Side-chain substitutions in a minibinder against a TNase-like protein

An alanine, with only a methyl group for a side chain, lay amid the larger hydrophobic and charged residues of the site on the target, a TNase-like domain-containing protein from Pseudomonadaceae. The binder was a 76-residue, three-helix design that met this surface mainly through helix 3. Nothing was measured: structures and binding outcomes alike were computed.

Target sequence: MRRILSILLLSLSGAALAHEQCRVSAIDSGDRLTCRGDDGLSRSIHLRGIEAPDEPFAQRARETLQRLALGRTASLRAAQRQADGTLRAAVWVEPADCPGCGQTLDAGRALLSVGLARWRSADEQDAEEQGQYAFEEQEARARRIGLWRAP

Starting binder: MTEEEREEFEALKERIERQLKELEPYKDKSPLITELYNAIKERHEEAIAAGTLDAMRDASNFQIAAKVLIEEDLAK

In silico complex, binder last:
């Protein structure tokens, strides 16, 4: 009895370090996607720290996220379940033009960097992620990229 | 910087260079493409000047996102 319980505790400790993996099966908007896990269950994901723009950029934001992420295996980082059952998470994927690089592209940060999202600073992010997202939005603004082209 | 970090820095730097060469014939096809091409080039130059792996990783991730958007615009 006691020896079996000790084995189970060690197994749980190991699992706590893994990032959730899932396959992106649909792009629902410029800041939302559907991701299917190895358990066969689909998850609705709101990309953490970003808000998709209104038209005329909304469709382009969705299309760009589709090109970055659809059909890819994603690593969900710091996922937080919302009251409606969706997950708020950073979504990391392997870039299409860098096979073998690993999941080094943060899709939400990528949208900020090209002016296809606004930083949602009210979302819970650690200080490093906050700094990175603020930086990308500031750079896109300074370079007048995407939605920042017109003041 | 470790030897592994220096190797990654150089590999990313060279990859961005190749991407800029590939995109250069299209740099004037639309205002969006021009903006993104120039931004890739500028962030690449800034990362070289900074000389840090973090800056080069950031430039590489921007280049990847910008190229996707350029390719979407070219396909129209």
């Amino acid at each position: 009895m006691r020896r079996i319980l000790s084995i189970l505790l060690l197994s749980l400790s190991g699992a706590a370090l893994a990032h959730e993996q899932c396959r992106v099966s649909a792009i629902d908007s410029g800041d939302r996607l559907t991701c299917r896990g190895d358990d066969g269950l689909s998850r609705s994901i709101h990309l953490r720290g970003i808000e998709a723009p209104d038209e005329p950029f909304a469709q382009r934001a969705r299309e760009t996220l589709q090109r970055l992420a659809l059909g890819r295996t994603a690593s969900l980082r710091a996922a937080q379940r919302q009251a409606d059952g969706t997950l708020r998470a950073a979504v990391w994927v392997e870039p299409a033009d860098c096979p073998g690089c690993g999941q080094t592209l943060d899709a939400g940060r990528a949208l900020l960097s090209v002016g296809l999202a606004r930083w949602r600073s009210a979302d819970e992010q650690d200080a490093e992620e906050q700094g990175q997202y603020a930086f990308e939005e500031q750079e896109a603004r300074a370079r007048r990229i995407g939605l920042w082209r017109a003041p | 910087m470790t030897e592994e970090e220096r190797e990654e820095f150089e590999a990313l730097k060279e990859r961005i260079e190749r991407q800029l060469k590939e995109l250069e014939p299209y740099k004037d096809k639309s205002p969006l493409i021009t903006e993104l091409y120039n931004a890739i080039k500028e962030r690449h130059e800034e990362a070289i000047a900074a000389g840090t792996l973090d800056a080069m990783r950031d430039a590489s991730n921007f280049q990847i996102a910008a190229k996707v958007l350029i390719e979407e615009d070219l396909a129209k």

Each step applied one or more substitutions to the baseline, meaning the best design up to that point.

Step 1. R43W replaced an arginine on binder helix 2 that formed a salt bridge with target Glu136. According to the prediction, the variant bound far worse than the baseline. The tryptophan lay against target Phe135, Glu139 and Arg143, but that packing apparently could not make up for the lost charge pair.

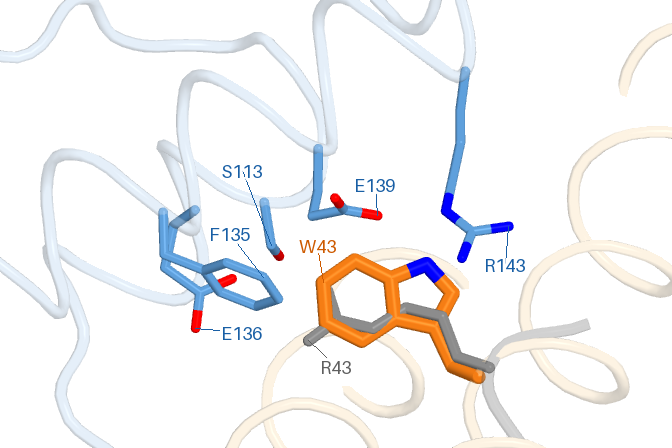
R43W, with the old side chain in gray, the new one in orange, and target residues including Phe135, Glu136 and Arg143 in blue. Each close-up shows one of several predicted models, with close polar atoms joined by dashes; the text goes by what most predictions agree on, which may be fewer bonds.

Step 2. E72K reversed a charge on binder helix 3, where the glutamate hydrogen-bonded to target Thr64 and touched Glu63 and Arg67. When it was applied, binding was expected to persist about unchanged, and the baseline stayed. The lysine paired with target Glu63, perhaps trading the old contacts evenly for relief from repulsion.

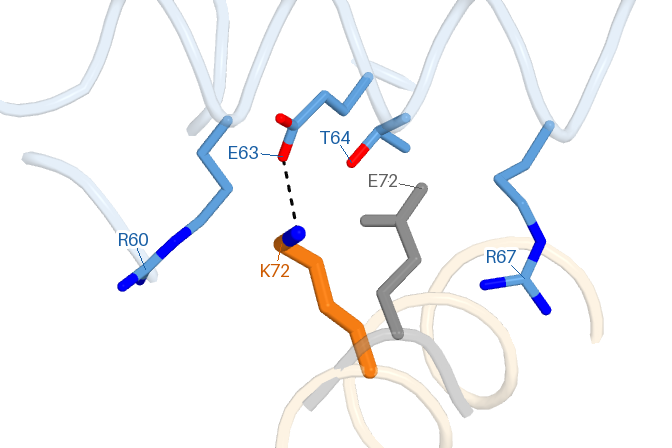
E72K beside target Glu63, Thr64 and Arg67.

Step 3. R15E/R43A/L69F altered binder Arg15, which touched target Cys98; Arg43, the partner of target Glu136; and Leu69, which rested on target Arg60, Val114 and Leu116. The computed outcome against the baseline was a large loss. The phenylalanine kept the leucine's neighbours, but the alanine made no lasting contact and the glutamate approached target Asp97, another acid. The charge changes were plausible causes, though neither was isolated.

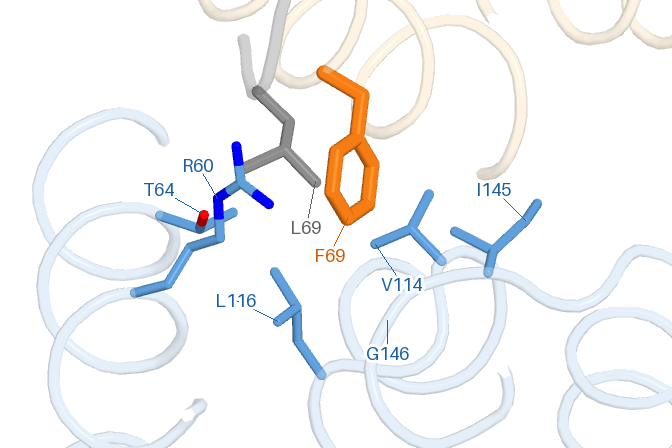
L69F beside target Arg60, Val114 and Leu116.

Step 4. A65R lengthened the helix 3 alanine that sat against target Ala110. With it installed, the design was predicted to be a far inferior binder. The complex no longer had a reliable arrangement, suggesting that a long, charged side chain did not fit where the helices approached so closely.

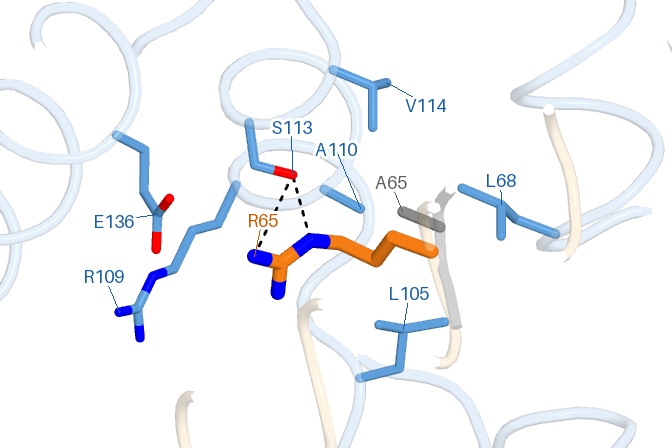
A65R beside target Arg109, Ala110 and Val114.

Step 5. Q19S/E46Y/N61E changed binder Gln19 and Glu46, which grazed target Asp97 and Arg143 respectively, and binder Asn61, which touched target Leu105 and hydrogen-bonded to the Thr104 backbone. Modelled recognition was poorer than in the baseline. The serine and tyrosine made no consistent contact, while the new glutamate paired with target Arg109 and touched Leu105 and Ala110. Placing a charge against those nonpolar groups may have contributed.

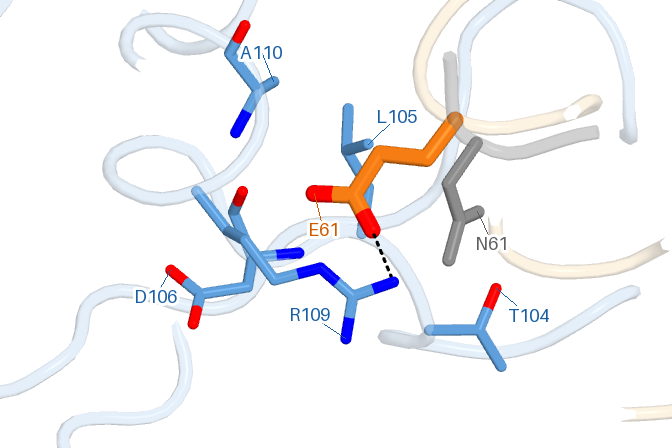
N61E beside target Thr104, Leu105 and Arg109.

Step 6. L32A/A65L/D73A changed binder Leu32, which brushed target Arg60 and Arg149; Ala65, opposite target Ala110; and Asp73, paired with target Arg60. The prediction had this variant binding far worse than the baseline. The new leucine reached target Leu68, Ala110 and Val114, but the Asp73 salt bridge vanished, as did that between binder Glu71 and target Arg67. Extra bulk may have displaced the helix, although the other substitutions could share the blame.

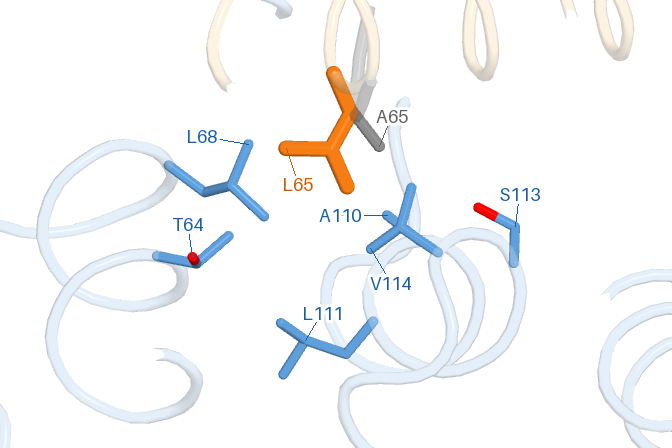
A65L beside target Leu68, Ala110 and Val114.

Step 7. A65F/L69M/K76Q replaced the alanine facing target Ala110, the leucine on target Val114 and Leu116, and the terminal lysine near target Arg60. With these applied, binding was expected to weaken sharply. The binder could not be placed with confidence, and crowding by the aromatic ring was one possible reason.

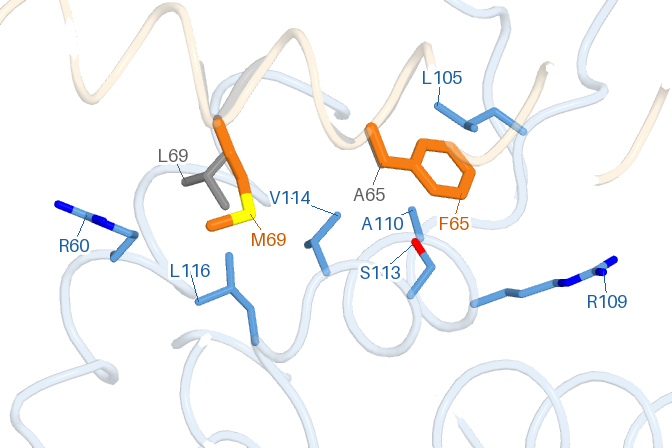
A65F/L69M beside target Ala110, Val114 and Leu116.

Step 8. A66W/L69K/E71D changed binder Ala66, which skimmed target Val114; Leu69, on target Arg60, Val114 and Leu116; and Glu71, paired with target Arg67. Relative to the baseline, the predicted outcome was a heavy loss. No dependable binding geometry emerged. Added bulk, a charge on a hydrophobic patch and a shorter acid could each have contributed.

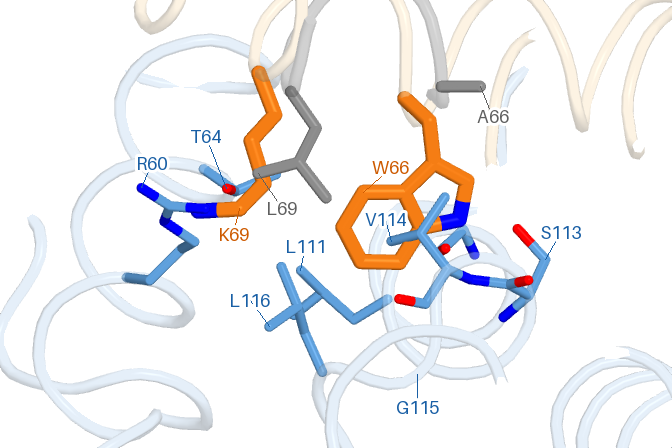
A66W/L69K laid onto the baseline's pose, beside target Arg60, Val114 and Leu116.

Step 9. F62M/A65Y/E72Y altered binder Phe62, which lay on target Ser113 and Ile145; Ala65, against target Ala110; and Glu72, beside target Glu63, Thr64 and Arg67. So modified, the design was computed to be a much weaker binder. Its position on the target was uncertain. Enlarging Ala65 was again a suspect, as was removing the phenylalanine ring.

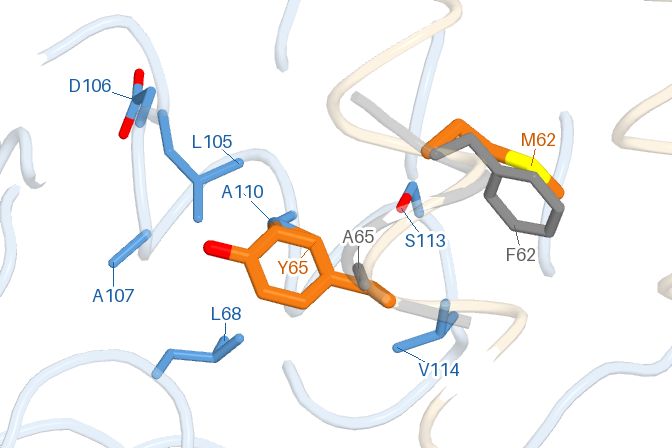
F62M/A65Y beside target Ala110, Ser113 and Val114.

Step 10. A65K/E72T/K76W replaced the alanine on target Ala110, the glutamate bonded to target Thr64 and the lysine near target Arg60. Predicted recognition was far poorer than in the baseline. No trustworthy contacts could be read, but the resemblance to A65R suggested the same lack of room.

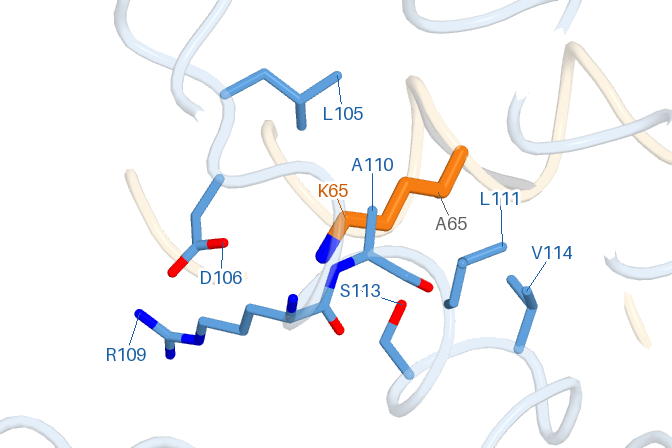
A65K laid onto the baseline's pose, beside target Ala110, Ser113 and Val114.

Step 11. I64V, still made on the starting design, shortened a helix 3 residue that touched Pro95 in a target loop. According to the prediction, it bound about as well as the baseline, and it was not kept. The valine touched target Pro95 and Leu105, so a smaller branched side chain seemed sufficient. Binder Asn61 lost its hydrogen bond to the target backbone without evident net cost.

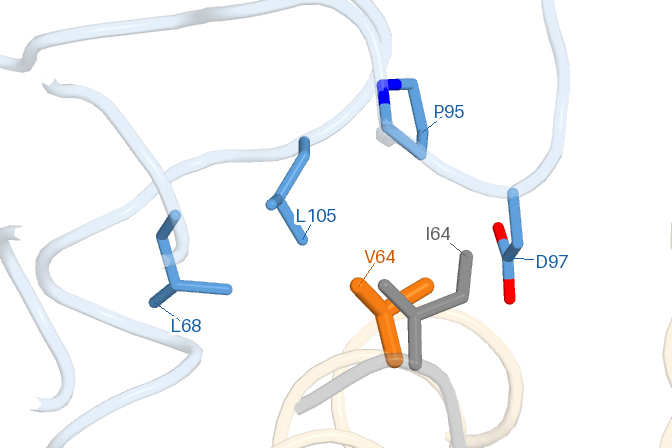
I64V beside target Pro95 and Leu105.

Step 12. E35L removed a helix 2 glutamate that formed a salt bridge with target Arg149. When it was applied, binding was predicted to strengthen, and the variant became the baseline. The leucine settled against target Ile145, already a partner of binder Leu36 and Phe62. Extending that hydrophobic cluster probably outweighed the charge pair in this background.

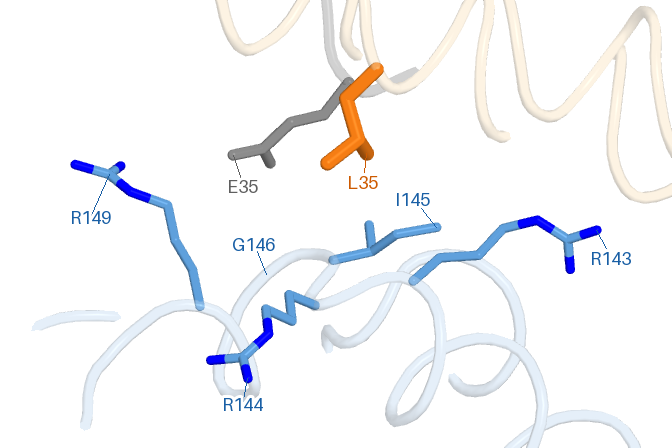
E35L beside target Ile145 and Arg149.

Step 13. I64K put a lysine in place of the isoleucine on target Pro95. The computed outcome against the new baseline was a loss. The lysine touched target Pro95 and Leu105 and even paired with Asp97, but a flexible, charged chain presumably suited this nonpolar spot less well than a branched hydrocarbon.

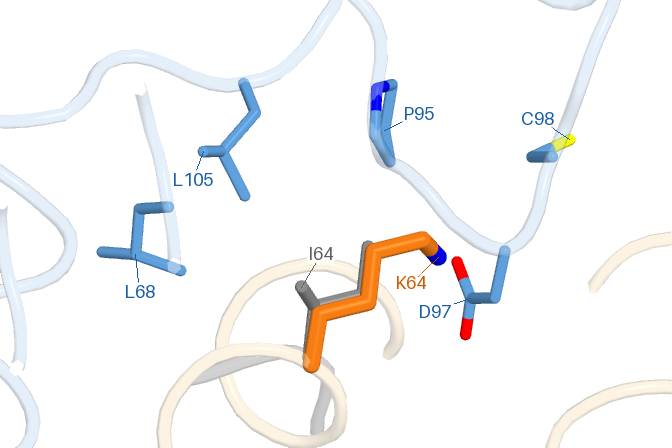
I64K beside target Pro95, Asp97 and Leu105.

Step 14. E42D/I64K/E72W changed binder Glu42, paired with target Arg143; Ile64, on target Pro95; and Glu72, which in this baseline bridged target Arg60 and Arg67. With these installed, the design was predicted to be a far inferior binder. The aspartate kept its salt bridge and the lysine again reached target Asp97. The tryptophan lay against target Arg60 and Arg67 and hydrogen-bonded to Glu63. Losing the Glu72 charge pairs may have compounded the cost of I64K.

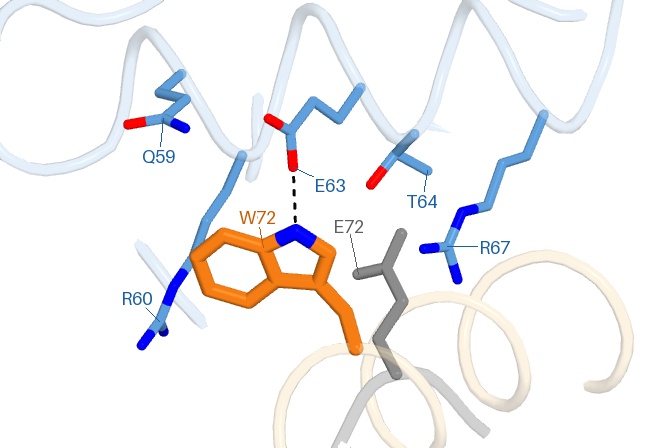
E72W beside target Arg60, Glu63 and Arg67.

Step 15. E7R/R15N/L35E changed binder Glu7, which had no stable contact, and Arg15, on target Cys98, and returned the leucine on target Ile145 to glutamate. Modelled recognition improved over the baseline, and all three were carried forward. The asparagine hydrogen-bonded to target Asp97 while still touching Cys98, and the glutamate regained target Arg149. Binder Glu8 and Leu12 now met target Thr104, with Leu12 also on target Cys101. Closer seating of helix 1 may have more than repaid the loss of Leu35, though no single substitution could be credited.

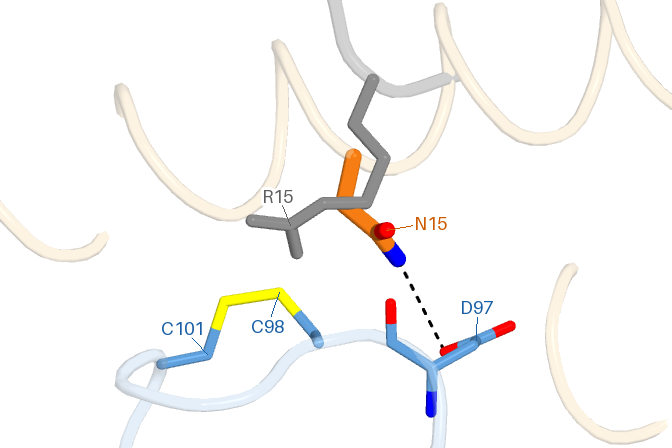
R15N beside target Asp97, Cys98 and Cys101.

Step 16. D58G/V68I/D73E altered binder Asp58, paired with target Arg109 but close to target Glu136; Val68, on target Thr64 and Arg67; and Asp73, by now without a regular partner. The prediction had the variant binding better, and it became the baseline. The isoleucine also reached target Leu68, the glycine only grazed the target, and the glutamate stayed free. Binder Asp54 took over target Arg109 and hydrogen-bonded to target Gln132. Fuller packing and less repulsion were both plausible reasons.

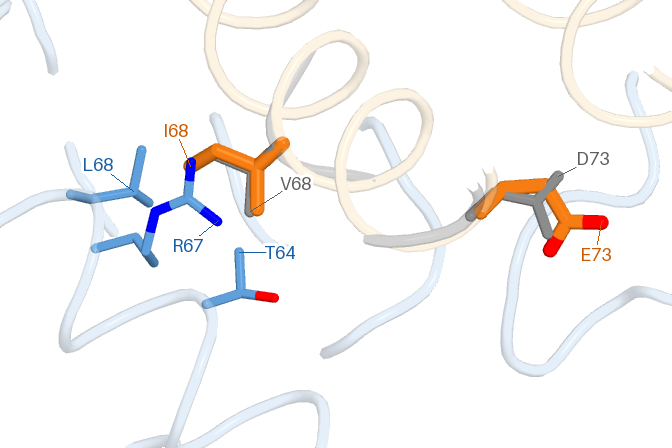
V68I/D73E with target Thr64, Arg67 and Leu68.

Step 17. I64V shortened the isoleucine that now touched both target Pro95 and Leu105. Binding was expected to remain about the same, and the baseline was retained. The valine held both neighbours, which probably explained the tolerance, and binder Gln19 gained a hydrogen bond to the backbone of target Asp97.

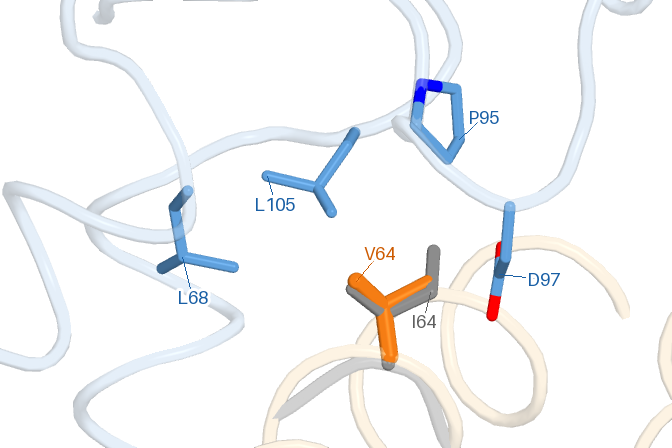
I64V beside target Pro95, Asp97 and Leu105.

The best design came from step 16. It differed from the start by E7R/R15N/D58G/V68I/D73E and was predicted to bind far better, with a confidently modelled interface.

Final binder: MTEEERREFEALKENIERQLKELEPYKDKSPLITELYNAIKERHEEAIAAGTLDAMRGASNFQIAAKILIEEELAK

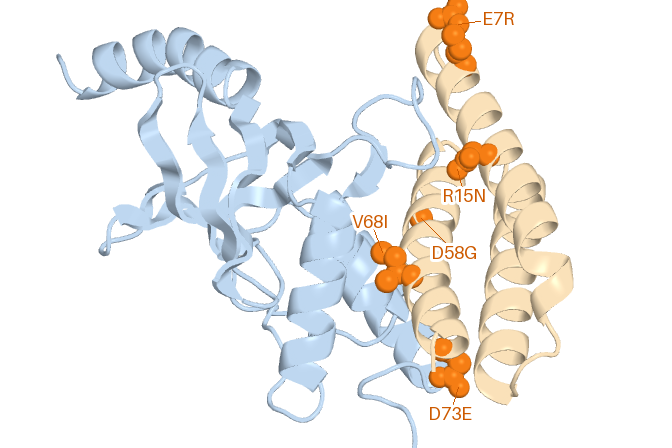
The final complex, with the target in pale blue, the binder in pale orange and side chains that differ from the start as orange spheres.

The predictions favored a closely fitted hydrophobic face on binder helix 3. At its centre was Ala65, against target Ala110 and Val114. Every variant that enlarged it fared far worse, although only arginine was tried alone. Around it, binder position 64 suited isoleucine or valine against target Pro95 and Leu105, while binder Phe62, Ile68 and Leu69 covered target Ile145, Leu68 and Val114 respectively. Leucine at binder position 35 helped when tried alone, though the best design lacked it.

Around that face, the predictions favored complementary polar groups, most clearly binder Arg43 opposite target Glu136. The best design also set acids at positions 42, 54, 71 and 72 against target Arg143, Arg109, Arg67 and Arg60, and Asn15 against target Asp97, though their separate worth was not established and position 72 tolerated lysine. The changes to avoid were bulk at binder position 65, lysine at 64 and removal of Arg43, even where the replacement made new contacts.